The target is a CRM domain-containing protein from Tissierellia.

Target sequence: MITSKERAFLKSKLNTMKPSMRIGKDGIKEETLKAIDLYLNKNEIMKIQILNNSDVEVMELFGELEEKLGVEFLAKLGSNLSIYRKSEKNKLLHEFEK

Starting minibinder sequence: MSAARRRVAVGNPAVERLIRRFAREIARRRPVPLDRIRVGLVDGEDGELHLFMSARPEGPDAKAQRKAAQRLMERLAPGYLEEVRRALRAAR

Predicted complex (target, then binder):
Amino acid sequence: MITSKERAFLKSKLNTMKPSMRIGKDGIKEETLKAIDLYLNKNEIMKIQILNNSDVEVMELFGELEEKLGVEFLAKLGSNLSIYRKSEKNKLLHEFEK
Amino acid sequence: MSAARRRVAVGNPAVERLIRRFAREIARRRPVPLDRIRVGLVDGEDGELHLFMSARPEGPDAKAQRKAAQRLMERLAPGYLEEVRRALRAAR
Repeated sequence: MITSKERAFLKSKLNTMKPSMRIGKDGIKEETLKAIDLYLNKNEIMKIQILNNSDVEVMELFGELEEKLGVEFLAKLGSNLSIYRKSEKNKLLHEFEK
Repeated sequence: MSAARRRVAVGNPAVERLIRRFAREIARRRPVPLDRIRVGLVDGEDGELHLFMSARPEGPDAKAQRKAAQRLMERLAPGYLEEVRRALRAAR
């Protein structure tokens, strides 16, 4: 679980990011979960846009990702979900470890 | 358990009771067994609280049942969030 300072640091990095994935009418599939998993292993943070043609809600998406991939919540802004998962290979929070 | 990854209300008995009550209400009103429902609470950076739910019904109607449970969750969430905020204020 990340601290409030760690969340603020990660959110500052997210403010200028474009979504790295968009979810449309096909919703969440196994290949979608695999792609998210791989991306988080490389980058630790991710912004996902849910398109207007999707019947998936933002917090519905978070619930599934938290359960299946163990992600942590960073932010919800409109149709965008931002998430974090620690990666042993690429640690954005290295300087905050104690 | 995956629920241990939630940021808010870990160890707050009043909030945990509210979360369990919410999950039981969903299970009572939709054909999703309680052990297939998970409800959690997260805090956004600016103090904004969000409820989230994972419902995993089985069978040929699972997609429709999941969406129905999600819609019920979203309808009930504002009232439950108000109760959660009250419980958090009382615990400080």

All structures and binding effects described here come from computation, not from measurement.

## Design 1: E45A

The E45A variant is predicted to associate with the target about as readily as the parent sequence (the best so far, here the starting binder). In a binder loop, Glu45 forms a salt bridge with target Arg7 and rests against target Lys11. Alanine gives up both, but touches Arg7 and makes a backbone-to-backbone hydrogen bond with target Leu74, which may compensate. The replacement is not kept.

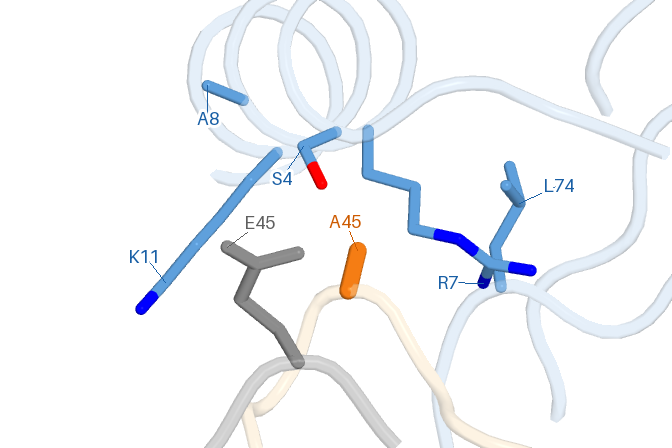
E45A beside target Arg7, Lys11 and Leu74, with the old side chain in gray, the new one in orange and target residues in blue. In every panel, a dashed line is a polar contact in that particular model; the text counts only contacts that most of the models share.

## Design 2: R5Q

As a result of R5Q, predicted affinity is neither gained nor lost. Binder Arg5, in a loop near the N-terminus, only grazes target Glu66. Glutamine sits more firmly against that residue, but the extra contact appears to be worth little. Arg5 stays.

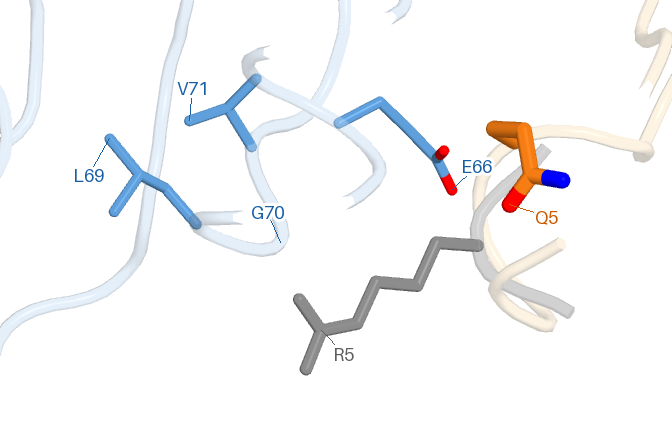
R5Q with target Glu66, Leu69, Gly70 and Val71.

## Design 3: R5K

The computed verdict on R5K is essentially unchanged binding. Lysine preserves the binder's positive charge but loses even the faint contact with target Glu66, suggesting that the interface does not depend on it. The parent sequence stands.

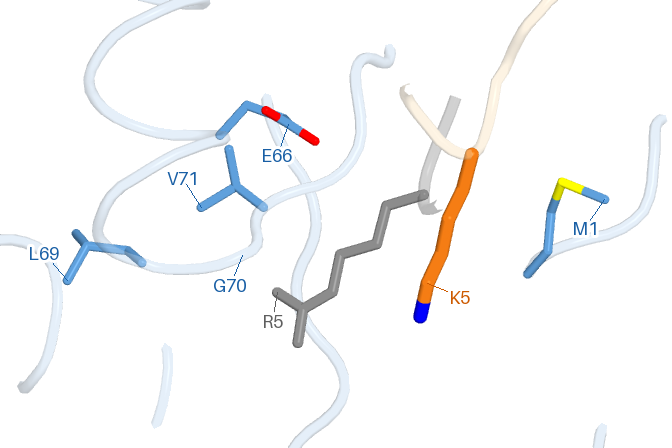
R5K with target Met1, Glu66, Leu69, Gly70 and Val71.

## Design 4: D43R

Under D43R, predicted affinity for the target goes up. Asp43, in the binder's first strand, hydrogen-bonds through its backbone to target Arg7, whereas Arg43 merely brushes target Phe73. The binder shifts: its own Arg7 gains a salt bridge with target Glu66, its Lys63 gains one with target Asp55, and its Lys67 loses one with target Glu60.

Since the new arginine touches so little, the benefit is probably indirect, perhaps arising from the new placement or from a more positive binder facing an acidic surface. D43R is carried forward.

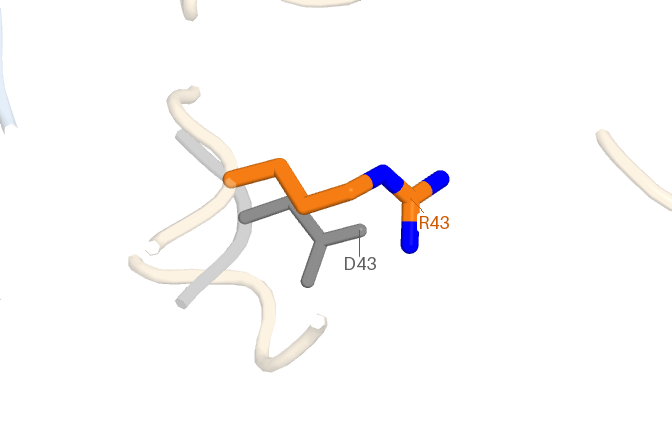
D43R, with no target residue near enough to draw.

## Design 5: A4S

Per the model, A4S probably leaves recognition of the target intact. Neither alanine nor serine makes a lasting target contact from this binder loop. The binder moves and its Lys63 loses the salt bridge with target Asp55, apparently at little cost. Ala4 stays.

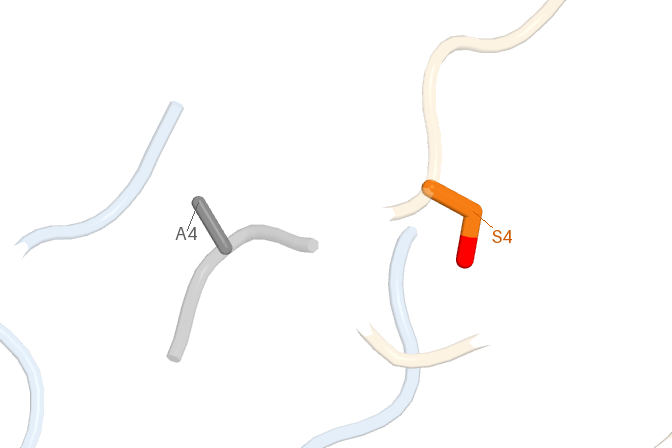
A4S, with the old binder overlaid on the new pose and no target residue within drawing range.

## Design 6: E45P

The E45P variant is expected to associate with the target less readily than the parent sequence. Binder Glu45 now makes backbone hydrogen bonds to target Arg7 and Leu74 and leans on target Lys11. Proline touches target Lys11 and Ala75 but makes neither hydrogen bond. The binder also shifts, breaking the salt bridge from its Lys63 to target Asp55.

Proline lacks an amide hydrogen and restricts backbone geometry, which may explain why it costs more here than alanine does. It is set aside.

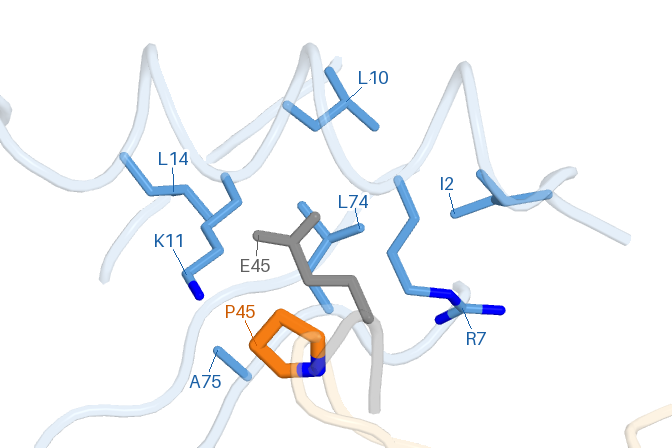
E45P among target Arg7, Leu10, Lys11, Leu74 and Ala75.

## Design 7: S54V

As a result of S54V, a great deal of predicted affinity is gained. Ser54, in the binder's second strand, scarcely reaches target Glu67, while valine settles against Gly63 and Glu64 of the target helix. Binder Arg38 gains a hydrogen bond to the backbone of target Gly63 and a salt bridge with target Glu67, and binder Arg56 pairs with target Glu64.

Valine favors strands, and its methyl groups plausibly cover the helix surface that glycine leaves exposed, helping to seat both arginines. S54V joins D43R in the parent sequence.

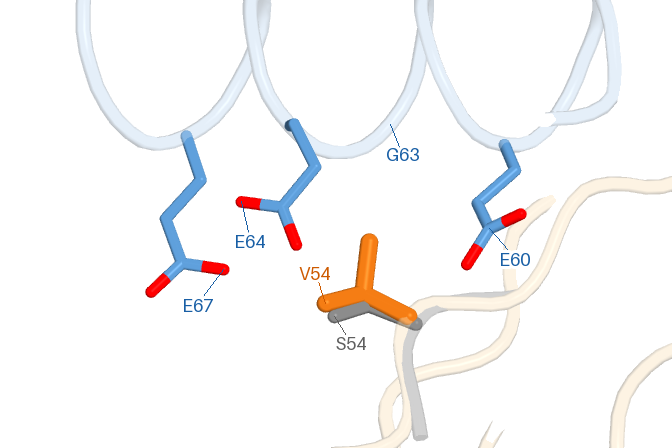
S54V facing target Glu60, Gly63, Glu64 and Glu67.

## Design 8: R5A

The modelled verdict on R5A is about the same binding. Binder Arg5 has no persistent target contact in this parent sequence, and neither does alanine, so the long side chain seems dispensable. The replacement is not adopted.

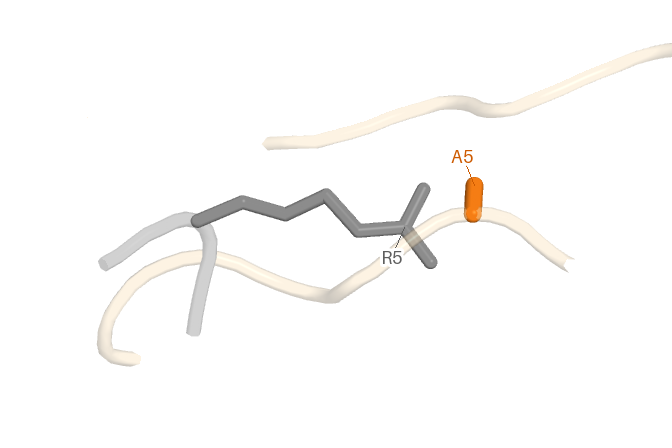
R5A, with the old binder superimposed on the new pose and no target residue close enough to show.

## Design 9: V42F

Under V42F, predicted affinity drops sharply. Val42, in the binder's first strand, nestles against target Phe62 and Phe73. With phenylalanine, the binder cannot be placed reliably, so its contacts are unknown. The ring is probably too bulky for a space that valine already fills. Val42 stays.

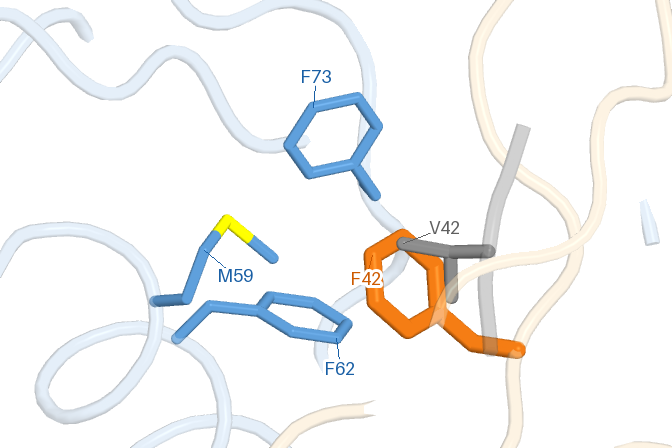
V42F beside target Met59, Phe62 and Phe73.

## Design 10: E45D

Per the model, E45D probably makes no difference to recognition. The shorter aspartate trades the binder's contact with target Arg7 for one with target Leu74, while retaining the Lys11 contact and the backbone hydrogen bond to Leu74. The length of an acidic side chain seems to matter little here, and Glu45 remains.

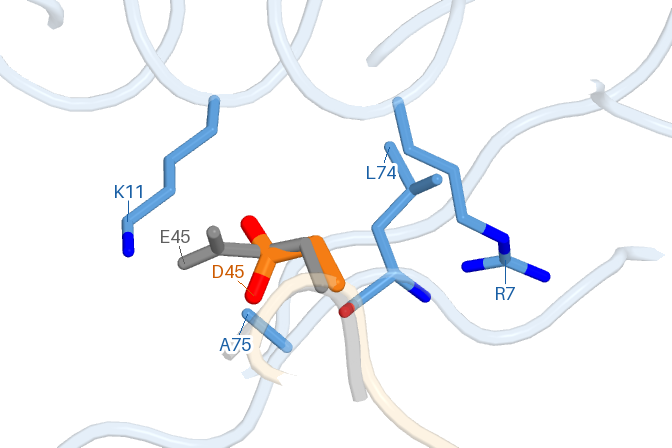
E45D with target Arg7, Lys11, Leu74 and Ala75.

## Design 11: E45Q

The E45Q variant is predicted to bind about as readily as the parent sequence. Glutamine lies against target Arg7 and Leu74, where glutamate meets Arg7 and Lys11, and the backbone hydrogen bond to Leu74 persists. Binder position 45 thus appears not to need a negative charge, despite its basic neighbors on the target. E45Q is not carried forward.

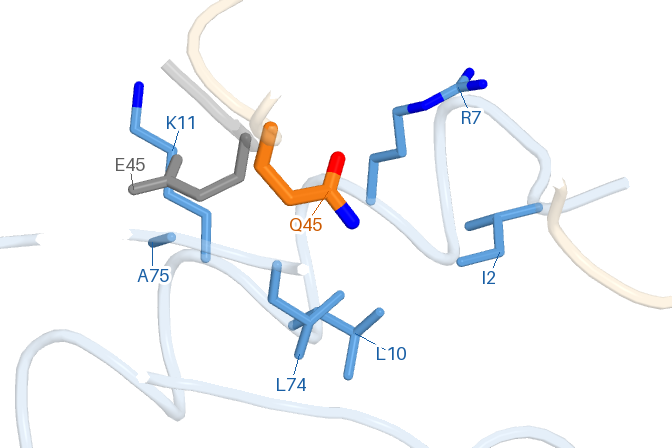
E45Q among target Arg7, Leu10, Lys11 and Leu74.

## Design 12: V54E

As a result of V54E, much predicted affinity is lost. Binder Val54 covers target Gly63 and Glu64, whereas the glutamate variant yields no dependable bound structure. A negative charge here would face target Glu60, Glu64 and Glu67, so repulsion and lost nonpolar packing are likely causes. Val54 is retained.

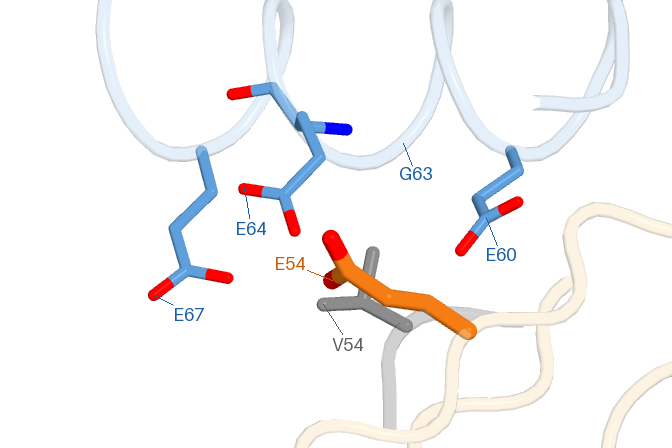
V54E laid onto the earlier design's pose, with target Glu60, Gly63, Glu64 and Glu67.

## Design 13: A4D and G44A

The computed verdict on A4D with G44A is unchanged binding. Binder Ala4 skims target Glu66, and aspartate puts a like charge beside it. In the binder's first strand, Gly44 lightly touches target Arg7, Phe73 and Leu74, while alanine rests on Phe73. The two effects may cancel, or both may be negligible. Neither replacement is kept.

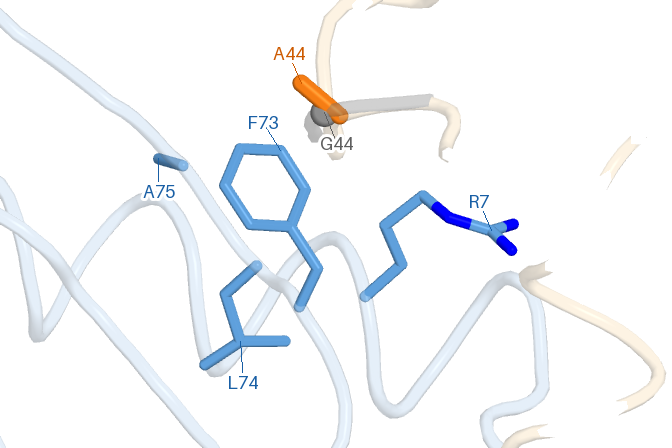
G44A with target Arg7, Phe73, Leu74 and Ala75.

## Design 14: F52I and Q70R

Under F52I and Q70R together, modelled affinity goes down. Phe52, in the binder's second strand, spans target Met59, Phe62 and Gly63; isoleucine reaches only Phe62. In the binder's second helix, Gln70 touches target Glu60; arginine forms a salt bridge with it, contacts target Glu57 and hydrogen-bonds to the backbone of target Asp55.

Elsewhere, binder Val42 loses contact with target Phe62, and binder Val54 with target Glu64. Binder Glu45 gains packing against target Leu74, and binder Arg56 is no longer near the like charge of target Lys68. Reduced central packing may outweigh the polar gains, although neither replacement is tested alone. Both are dropped.

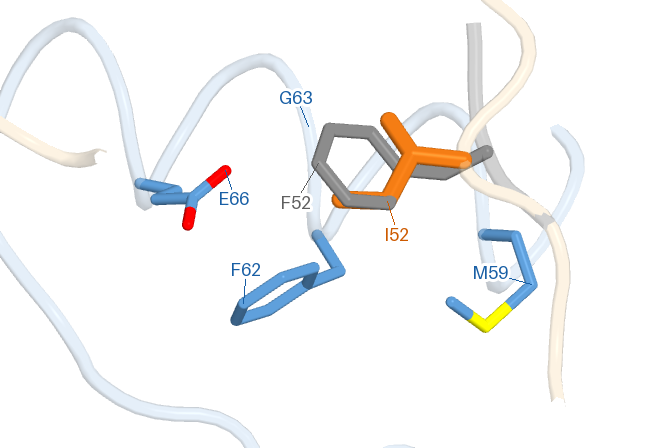
F52I facing target Met59, Phe62, Gly63 and Glu66.

## Design 15: M53R and K67E

Per the model, M53R with K67E probably impairs recognition severely. Met53, in the binder's second strand, hardly contacts target Glu60, and Lys67, in its second helix, lies against target Asp55. The variant has no reliable placement. Binder Glu67 could repel target Asp55, or Arg53 could disturb the binder's fold, but their effects cannot be separated. The parent sequence stands.

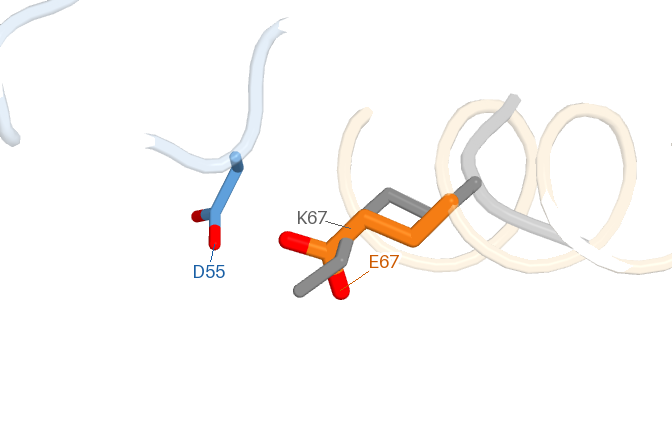
K67E beside target Asp55.

## Design 16: S2K

The S2K variant is expected to associate about as readily as the parent sequence. Neither residue holds a target contact from the binder's N-terminal loop. Binder Glu45 picks up packing against target Leu74, without evident benefit. Added positive charge is apparently not enough in itself, and Ser2 stays.

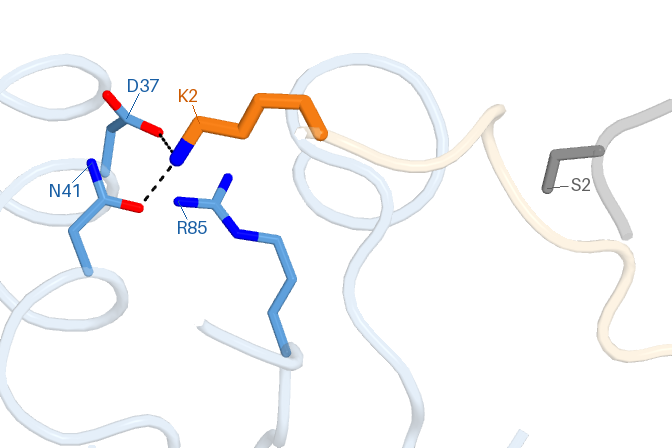
S2K, with the old binder overlaid on the new pose, near target Asp37, Asn41 and Arg85.

## Design 17: V42I

As a result of V42I, predicted affinity falls steeply. Isoleucine touches target Phe62 and Phe73 just as valine does, and binder Glu45 even gains a salt bridge with target Arg7 and packing against target Leu74. These contacts do not explain the loss. Taken with V42F, the result suggests a site too tight for even one extra carbon. Val42 is retained.

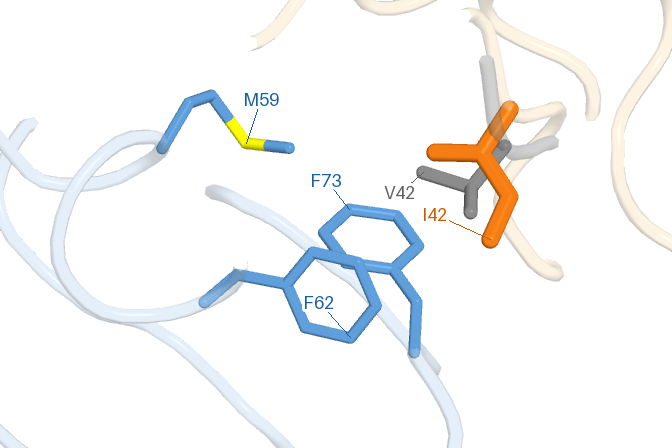
V42I beside target Met59, Phe62 and Phe73.

## Design 18: R7S and E45L

The predicted verdict on R7S with E45L is improved binding. Binder loop position 7 makes no stable target contact as either arginine or serine. Binder Leu45 preserves glutamate's contacts with target Arg7 and Lys11 and its backbone hydrogen bond to target Leu74, and adds packing against target Leu10 and Leu74. This broader nonpolar contact is a plausible source of the gain, though the pair does not isolate it. Both replacements enter the parent sequence.

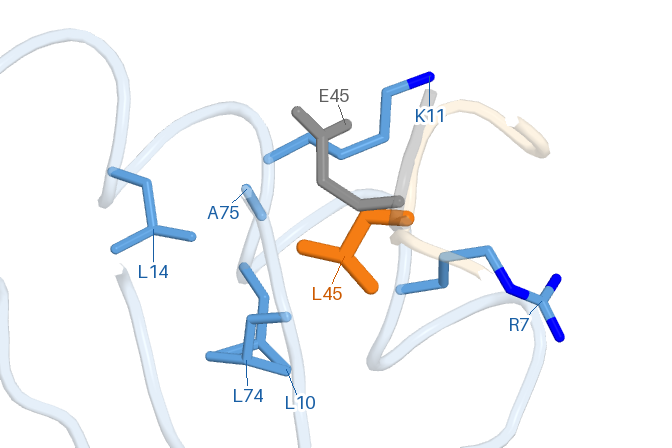
E45L among target Arg7, Leu10, Lys11, Leu14 and Leu74.

## Design 19: L45D

Under L45D, computed affinity for the target goes down. Binder Asp45 still touches target Lys11 and Leu74 and keeps the backbone hydrogen bond, but no longer reaches target Arg7 or Leu10. With binder Ser7 held constant, this comparison supports a contribution from leucine itself, probably through packing against the target's leucines and the nonpolar stems of its Arg7 and Lys11. Leu45 stays.

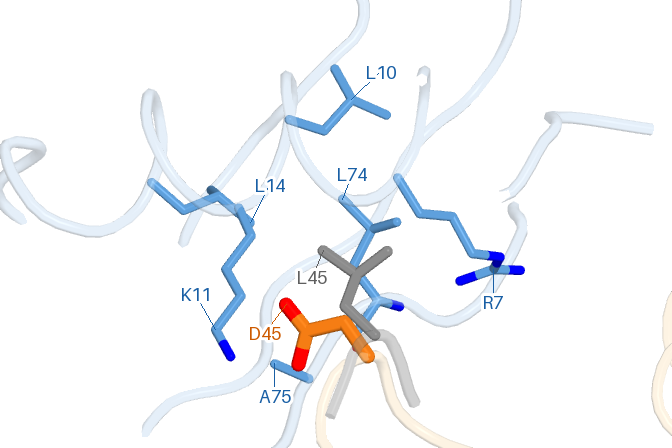
L45D among target Arg7, Leu10, Lys11, Leu14 and Leu74.

## Final sequence and target preferences

Design 18 is the best overall. It carries R7S, D43R, E45L and S54V, and is predicted to bind far better than the starting binder, with a confidently modelled interface.

Final sequence: MSAARRSVAVGNPAVERLIRRFAREIARRRPVPLDRIRVGLVRGLDGELHLFMVARPEGPDAKAQRKAAQRLMERLAPGYLEEVRRALRAAR

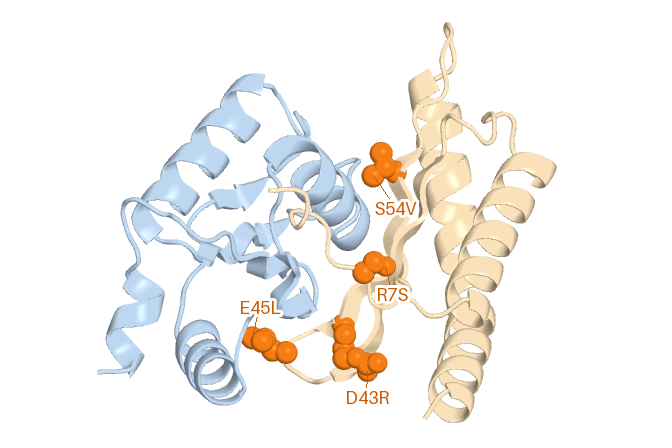
The whole final complex, with the target in pale blue, the binder in pale orange and side chains that differ from the start as orange spheres.

The predictions favor a closely fitted, largely nonpolar center on the binder's strands. Position 42 calls for valine against target Phe62 and Phe73, and position 54 for a compact hydrophobic side chain, here valine, over target Gly63 and Glu64. Binder Phe52 covers target Met59, Phe62 and Gly63, though it is varied only in a pair. Binder His50, never varied, meets target Met59, Phe73 and Lys76. Binder loop position 45 tolerates several side chains but does best with leucine and an intact backbone hydrogen bond to target Leu74.

Around this center, the predictions favor positive side chains facing the target's acids. Binder Arg38 and Arg56 engage the target's Glu64, Glu66 and Glu67 cluster, binder Lys63 and Lys67 pair with target Asp55, and binder Arg66 pairs with target Glu60. Binder Arg43 seems to help indirectly, while binder positions 2, 4 and 5 offer little. The changes to avoid, as modelled, are anything larger than valine at 42, proline at 45, aspartate in place of Leu45, and negative charge at 54 or, less certainly, at 67.